Fitting a minibinder to a greasy surface with polar edges

A surface that mixes hydrophobic side chains, charges and exposed backbone sets a chemical problem: a binder has to cover the greasy parts while giving a partner to any polar group it takes away from water. The surface here belongs to a bacterial uroporphyrinogen decarboxylase (URO-D) domain-containing protein, and the binder is 68 residues long. All structures and binding changes below are computed predictions, with no measurement to confirm them.

Target sequence: MSCRLRGLETFCTDLLLDPVASERLADVIFDYKWAYWEQLLDVFGREQLVVAEADDFGSDSSLLISPELVRTIYLPRWRKLFDLIKNKNPDAKIFFHSCGAIRPIIADLIACGVDILNPVQYTASGMQLENLKRDFGTDLVFWGGGIDTKRILPFGTPGEVRDEVRRVIDIMAPGGGFVFAAVHNIQADVPVANLEALLLALEEYGVY

Starting binder: MEESILDRLRRGPDGRVLVDLVIGESLAAALSKKFPRFKLLPVPDDDGFFVSLRDRLEAVISTFDDAN

Folding the sequences together gives this model.
């Protein structure tokens, strides 16, 4: 499932440099998403529901497309879809995945109805955890931001891993609305000792 | 004491950080016995696989309940 979606997302990225083609492709994608959720929500009763959706707007350093294009093409379509979902199930919550340097659009995502932001890539430009918590901590649940999986976790010392886990917890945990998750999946390039240090730090510092 | 999923995530359990640990299966196999209180969600060691949000949410919610 995810591999097919990722292939389509790569193709969409190549088309994002043409506004007319971008809008046509967005319409195709959102027509599919609309039909999917419309049908699925008719099958589900009124239950506590978390809807997971994704759109990768950011690179490590910046948005992949201008904030204006995001706001004029993609966010109106996301807003319409999230309105469908919440109109059919008012208790539904939106889990939204978007990697990278997305700080410029986080307020717009909240306004669209996003409840939970993932993965909170705090190593990306403008994504400092202190600022995100201060600016959006009462509007979002942050699901992620727990630890960098590109540098510290695979290549740091166990002590550096422990210190980073403590730092992240000290920033993000107060007041709640934080789920500690690695920014990306933890893979076999991570030394066992560093994963042990992560788990020990969560046991030691994850109590408040 | 019925509480929405979002309210549980916003408030968190008293005194504990919520944790979502999706880990390559080799590492999960190495450490699951040493840390039985953590719900280590294994994925293939190769890149690109997702654990369903339902399974991840269930693991996070069990932190509240100490359901072991």
């Amino acid at each position: 499932m995810s591999c097919r979606l990722r292939g389509l997302e790569t193709f969409c990225t190549d088309l994002l440099l043409d506004p007319v083609a971008s809008e046509r492709l967005a319409d195709v994608i959102f027509d599919y998403k609309w039909a999917y959720w419309e049908q699925l929500l008719d099958v589900f009763g009124r239950e506590q529901l978390v809807v997971a959706e994704a759109d990768d707007f950011g690179s490590d350093s910046s948005l992949l497309i201008s904030p204006e294009l995001v706001r004029t093409i993609y966010l109106p379509r996301w807003r319409k879809l999230f309105d469908l979902i919440k109109n059919k199930n008012p208790d539904a919550k939106i889990f939204f995945h978007s990697c990278g340097a997305i700080r410029p659009i986080i307020a717009d995502l909240i306004a669209c109805g996003v409840d939970i932001l993932n993965p909170v890539q705090y190593t990306a430009s403008g994504m400092q955890l202190e600022n995100l918590k201060r600016d959006f901590g009462t509007d979002l649940v942050f699901w992620g931001g727990g630890i960098d999986t590109k540098r510290i976790l695979p290549f740091g010392t166990p002590g550096e891993v422990r210190d980073e886990v403590r730092r992240v917890i000290d920033i993000m945990a107060p007041g709640g609305g934080f789920v500690f998750a690695a920014v990306h999946n933890i893979q076999a390039d991570v030394p066992v000792a560093n994963l042990e240090a992560l788990l020990l730090a969560l046991e030691e510092y994850g109590v408040y | 004491m019925e509480e929405s999923i979002l309210d549980r995530l916003r408030r968190g359990p008293d005194g504990r950080v919520l944790v979502d640990l999706v880990i390559g299966e080799s590492l999960a196999a190495a450490l699951s016995k040493k840390f039985p209180r953590f719900k280590l969600l294994p994925v293939p060691d190769d890149d690109g696989f997702f654990v369903s949000l339902r399974d991840r949410l269930e693991a996070v919610i069990s932190t509240f309940d100490d359901a072991n």

Substitutions always refer to the binder. Each mutant is made from, and compared with, the best design so far, which at first is the starting binder.

What happens with F38M/R56A, in a loop and the third helix?

Prediction: the mutant binds more weakly. The binder's Phe38 lies against target Leu199, Leu202 and Glu203, and the slimmer methionine loses Leu199. Ala56 gives up a faint contact with target Asn118, and the binder's short strand loses its backbone hydrogen bonds to target Ile186. Either substitution could be responsible.

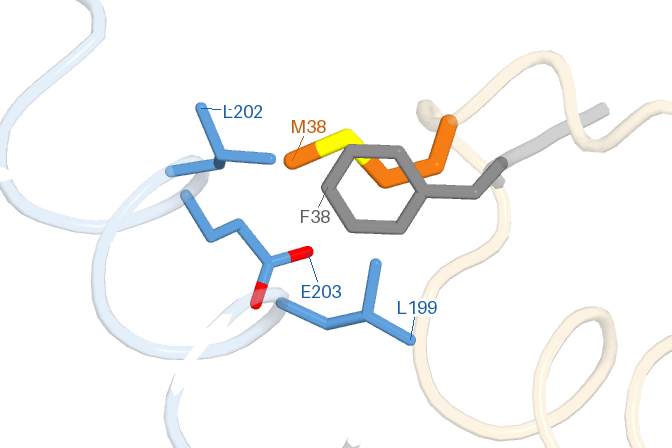
F38M near target Leu199, Leu202 and Glu203, with the old side chain gray, the new one orange and target residues blue. Only one of the repeated predictions is pictured each time, with dashes for its possible hydrogen bonds; the text goes by what most predictions agree on, which may be fewer bonds.

How does F50P/V60I fare?

Prediction: binding is about the same, so neither substitution is kept. The binder's Phe50 has no stable target contact, and proline only grazes target Asn185. In the third helix, Ile60 retains valine's contact with target Trp143 but not with Val179, so the extra carbon seems to add nothing useful.

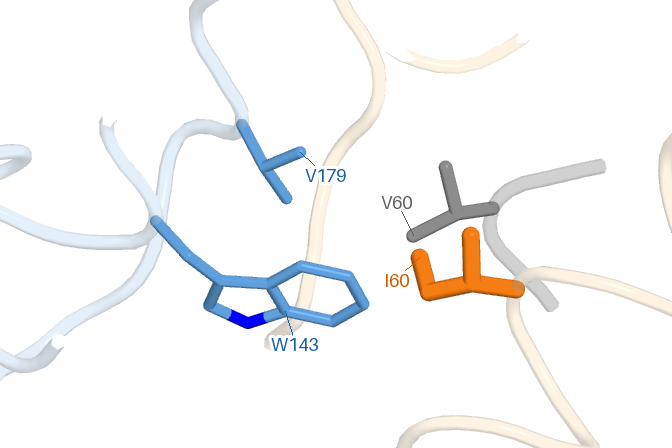
V60I with target Trp143 and Val179.

What about L31E/F50W, in the second helix and a loop?

Prediction: binding is greatly reduced, and no reliable bound arrangement emerges. The binder's Leu31 normally nestles among target Val192, Leu195, Glu196 and Leu199. Glutamate would put a negative charge against hydrocarbon and beside another acid. That is the likelier cause, though a contribution from Trp50 cannot be excluded.

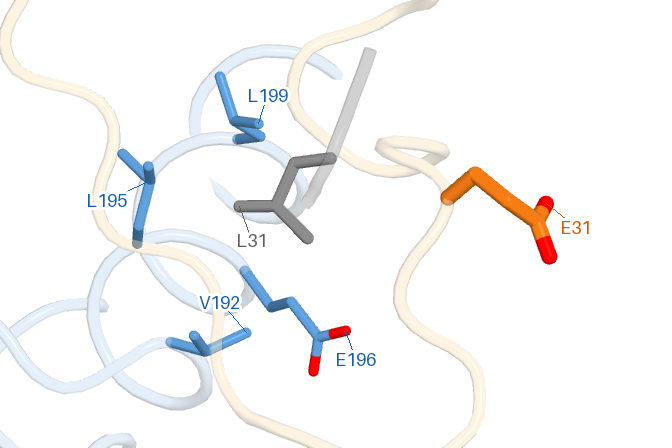
L31E laid onto the earlier design's pose, with target Val192, Leu195, Glu196 and Leu199.

What does F35R/F38M do to a pair of aromatic loop residues?

Prediction: this mutant binds far more weakly, and its position on the target is uncertain. The binder's Phe35 covers target Glu196, Leu199, Leu200 and Glu203, with Phe38 alongside. Arginine might look suited to those glutamates, but removing both rings probably leaves the leucines between them poorly covered.

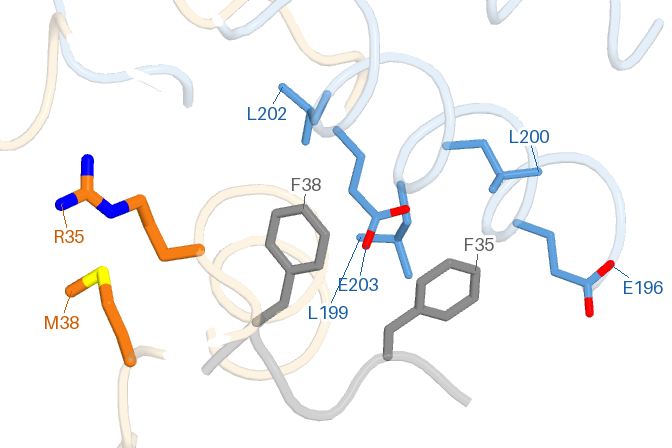
F35R/F38M laid onto the earlier design's pose, with target Glu196, Leu199, Leu200, Leu202 and Glu203.

What comes of L21F/L27F, in the strand and second helix?

Prediction: binding is essentially unchanged, and the starting binder stays. Where the binder's Leu21 only brushes the target, phenylalanine reaches target Ile186, Leu198 and Leu199. Phe27 keeps target Val192 and Leu195 but loses Ala188, and the strand's hydrogen bonds to Ile186 disappear. New packing and lost backbone pairing may cancel out.

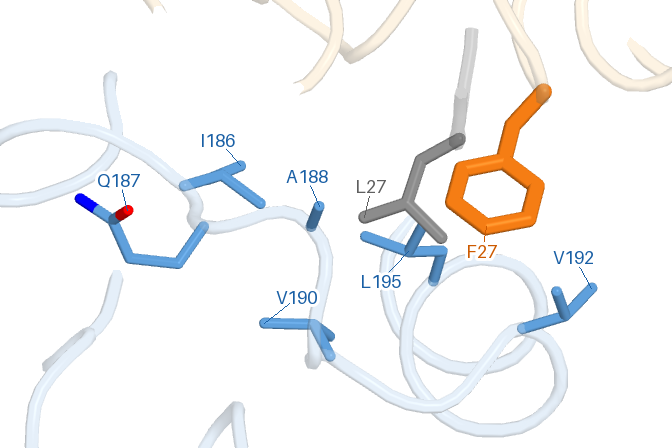
L27F with target residues including Ala188, Val192 and Leu195.

How does R10Y/G24I, in the first helix and the strand, compare?

Prediction: binding falls sharply, with no trustworthy model of the complex. The binder's Arg10 donates hydrogen bonds to the backbone of target Thr138 and Asp139, a job tyrosine is poorly shaped to copy. Gly24 pairs with the backbone of target Ile186, where a bulky branched side chain may not fit. The two effects cannot be separated.

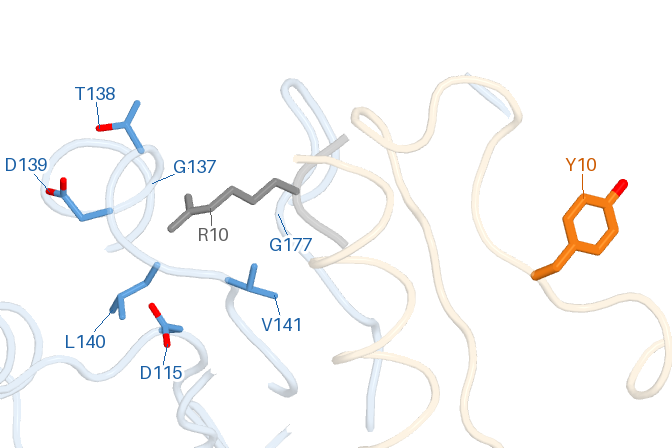
R10Y laid onto the earlier design's pose, with target residues including Thr138, Asp139 and Gly177.

What if I23V alone is made in the strand?

Prediction: the mutant binds more tightly and becomes the best design so far. The binder's Val23 still touches target Ile186 but no longer Leu195. Elsewhere, binder Leu40 gains target Leu199, while binder Leu27 loses Ala188. Valine keeps the branching that suits a strand, and its smaller size may let the neighbors settle, though the contacts alone do not explain the gain.

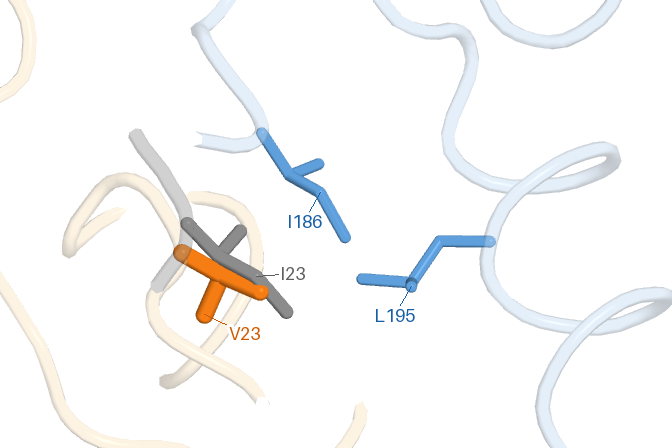
I23V with target Ile186 and Leu195.

What does V60I do by itself?

Prediction: there is no clear change in binding, and valine stays. The binder's Ile60 has no persistent contact with the target, whereas valine touches target Trp143 and Val179. Binder Leu21 picks up target Phe180. Together with the earlier V60I mutant, this suggests that those valine contacts contribute little.

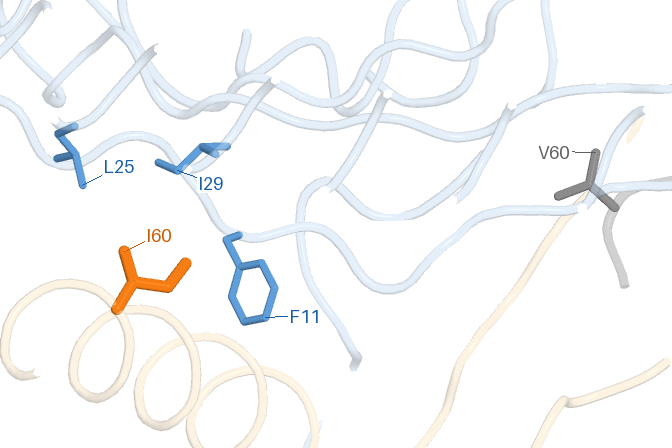
V60I with the old binder laid onto the new pose, and target Phe11, Leu25 and Ile29 drawn.

How do the loop substitutions E3R/D46G turn out?

Prediction: binding is improved, and both join I23V in the best design so far. The binder's Arg3 only skims target Gln48, as glutamate did, and Gly46 comes lightly against target Gln187. Elsewhere, binder Phe49 gains a backbone hydrogen bond to target Asn185, and binder Leu53 reaches Trp143, although some other contacts go. Removing two acids may suit this acidic target, or glycine may relax the loop. Neither substitution can claim the credit alone.

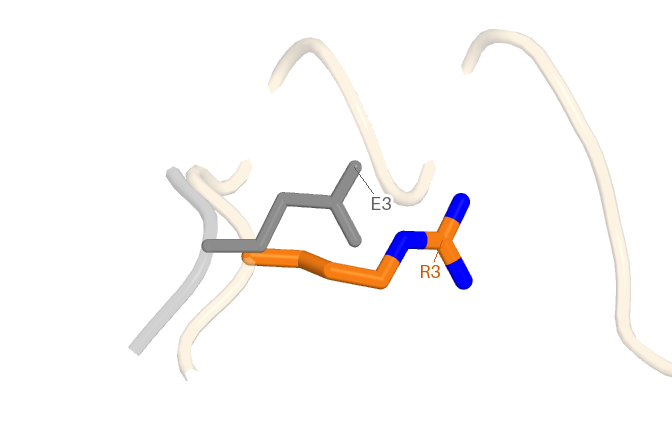
E3R, with no target residue close enough to be drawn.

What is the effect of L9V in the first helix?

Prediction: the mutant binds more weakly. The binder's Leu9 reaches target Val141 and Trp143, while valine sits against Gly177, Phe178 and Val179 instead. The binder shifts, and its Ile5 and Arg10 lose backbone hydrogen bonds. Leucine's longer reach, and its better fit to a helix, probably hold this segment in place.

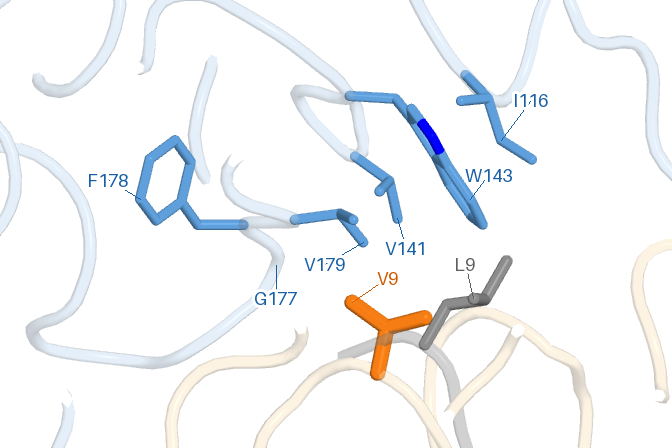
L9V with target residues including Val141, Trp143 and Val179.

What about L18T/D20F, in the loop leading into the strand?

Prediction: binding is reduced. The binder's Thr18 preserves leucine's contact with target Val179, and both positions still pair with the backbone of target Phe180. Phe20, however, cannot accept the hydrogen bond that aspartate takes from target Trp143, and it loses Ala181. Binder Leu53 also leaves Phe95 and Trp143. Losing the aspartate is a plausible cause, but threonine's lower hydrophobicity may matter too.

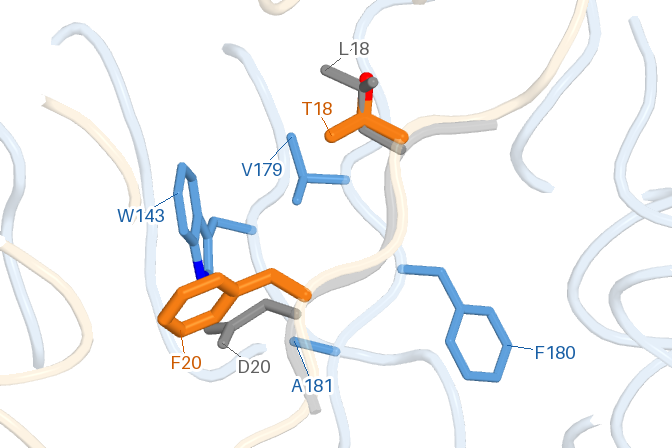
L18T/D20F with target Trp143, Val179, Phe180 and Ala181.

Where does L18V/F35Q leave the design?

Prediction: binding is much weaker. The binder's Val18 makes the same contacts as leucine. Gln35 hydrogen bonds to target Glu196 but abandons Leu199, Leu200 and Glu203, and the binder moves, with its Phe38 losing target Leu202. As with F35R, a polar side chain seems a poor substitute for the ring, although neither was tested alone.

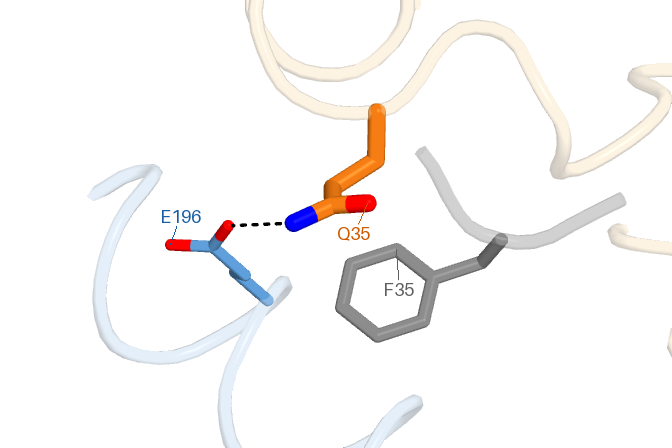
F35Q with the old binder laid onto the new pose, beside target Glu196.

What happens when S4L/L53W adds bulk near the N-terminus and in the third helix?

Prediction: the mutant binds far more weakly. Binder position 4 remains at the fringe of target Gln48. Leu53 fits against target Ala52, Phe95 and Trp143, but in a shifted complex the tryptophan ends up at Leu202 and Glu203, on another part of the surface. It is probably too large for the original spot.

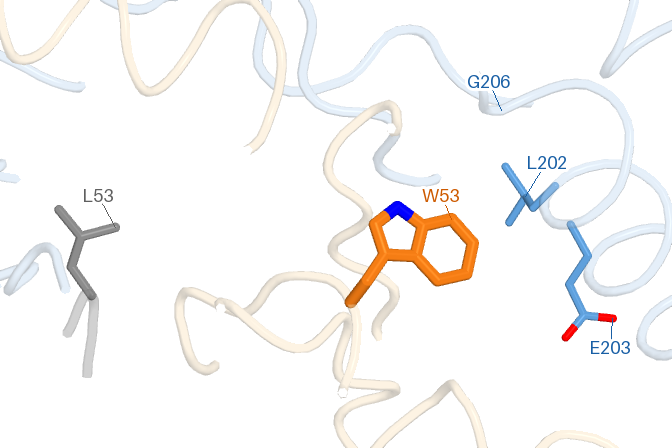
L53W with the old binder laid onto the new pose, near target Leu202, Glu203 and Gly206.

How does G24A/E58D, in the strand and third helix, perform?

Prediction: binding is tighter, making this the best design so far. The binder's Ala24 keeps the backbone hydrogen bond to target Ile186 and adds packing against Gln187 and Ala188. Binder Asp45 also gains a hydrogen bond to the Ala188 backbone. Position 58 has no lasting target contact either way, so the new methyl group is the likelier contributor. Given the earlier G24I mutant, the space here may be small.

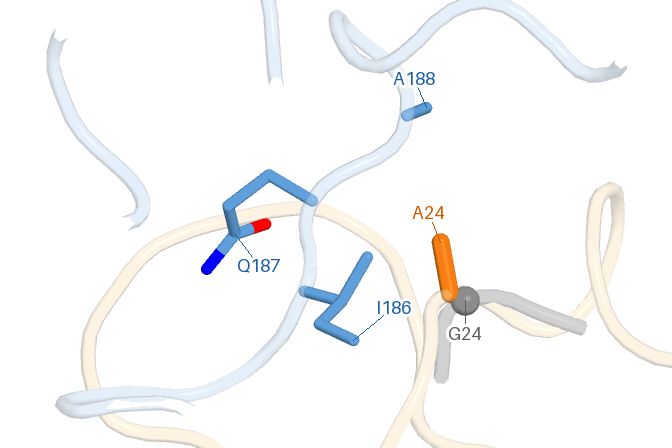
G24A with target Ile186, Gln187 and Ala188.

What does L31M/G48D bring?

Prediction: binding is reduced. The binder's Met31 holds on to target Leu195, Glu196 and Leu199 but loses Val192, as does neighboring binder Ala30. Asp48 makes only a glancing contact with target Asn185. Branched leucine may fill this patch better than methionine, though swapping a loop glycine for an acid could also carry a cost.

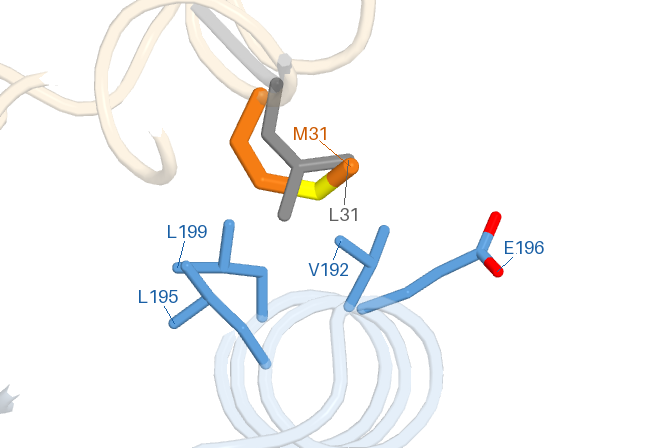
L31M with target Val192, Leu195, Glu196 and Leu199.

How about F49A/R56Q, in a loop and the third helix?

Prediction: this mutant binds more weakly. The binder's Ala49 retains the backbone hydrogen bond to target Asn185, and Gln56 still grazes target Trp143 but no longer Asn118. Farther away, binder Arg16 loses its hydrogen bonds to the backbone of target Leu202, Glu203 and Gly206. The local contacts do not explain the result. Both mutants lacking Arg56 fare worse, but each has another substitution.

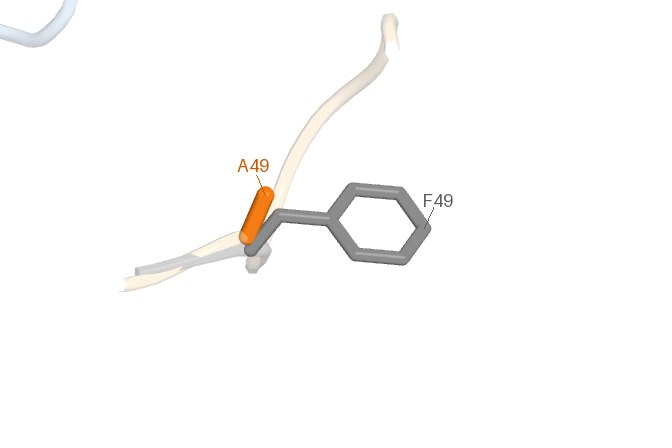
F49A, with no target residue close enough to be drawn.

What follows from L27W/G46N?

Prediction: binding drops steeply. The binder's Trp27 keeps target Val192 and Leu195 and adds Ala188. Asn46 loses the backbone hydrogen bond that glycine by now makes to target Gln187, and binder Leu6 loses target Ile116 and Val141. Since a mutant with Phe27 was tolerated, either tryptophan exceeds the available room or the loop depends on glycine's flexibility.

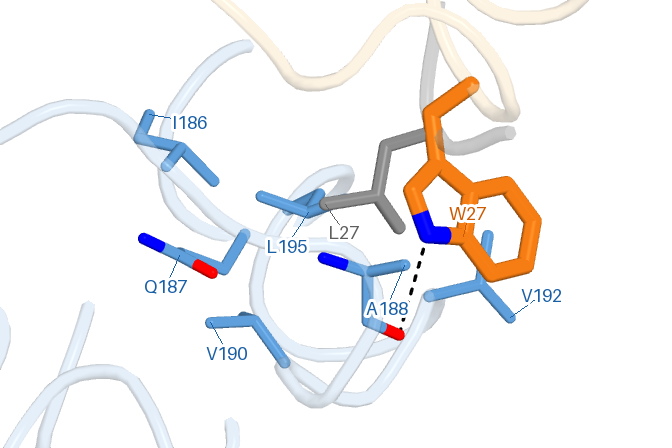
L27W with target residues including Ala188, Val192 and Leu195.

What does D20N, an acid exchanged for its amide, do alone?

Prediction: binding is weaker, and aspartate stays. The binder's Asn20 still hydrogen bonds to target Trp143 and pairs with the Phe180 backbone, but it loses Ala181. Binder Arg16 and Asp45 also lose hydrogen bonds. A charged carboxylate is a stronger acceptor than an amide, which may explain why both this mutant and the one with Phe20 fall short.

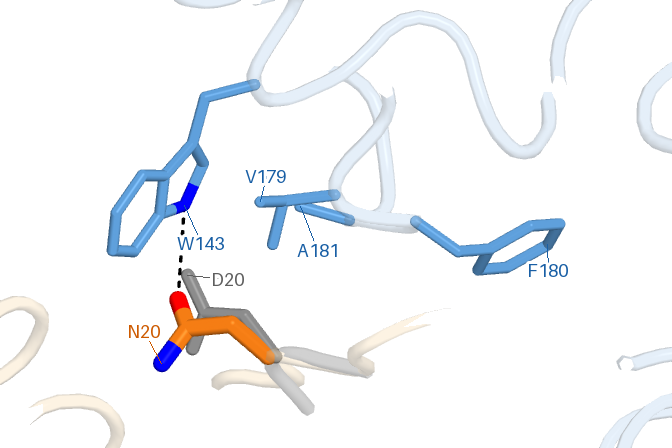
D20N with target Trp143, Val179, Phe180 and Ala181.

The best design overall carries E3R/I23V/G24A/D46G/E58D. It is predicted to bind far more tightly than the starting binder, with a confidently modelled interface.

Final binder: MERSILDRLRRGPDGRVLVDLVVAESLAAALSKKFPRFKLLPVPDGDGFFVSLRDRLDAVISTFDDAN

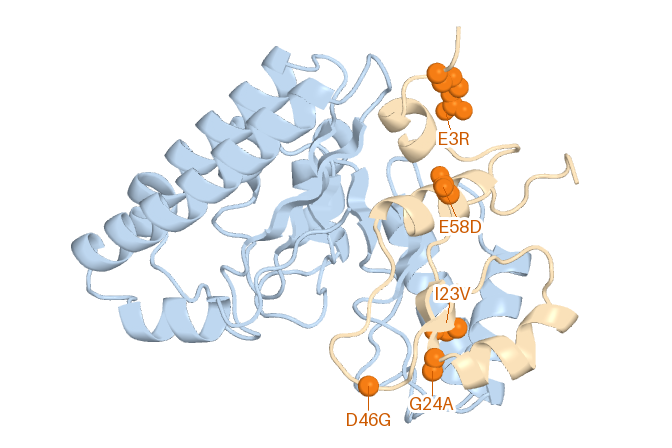
The whole final complex, with the target pale blue, the binder pale orange and side chains that differ from the start as orange spheres.

So what does this target want? The predictions favor hydrophobic cover for the target's helical surface from Val192 to Glu203, supplied by binder Leu27, Leu31, Phe35 and Phe38, with Lys34 forming a salt bridge to target Glu196. Around target Trp143, they favor aspartate at binder position 20 and leucines at 9 and 53. Single substitutions give the clearest support for Leu9, Asp20 and Val23, while the other preferences are inferred from paired changes or contacts.

The favored design also pairs its backbone with target Phe180 and Ile186, using compact Val23 and Ala24 beside the latter. Binder Arg10 and Arg16 donate hydrogen bonds to the target's backbone, and Gly46 lies against target Gln187. The predictions argue against charged or polar side chains at binder positions 31 and 35, bulk at 24 and 53, a shorter side chain at 9 and loss of the acid at 20.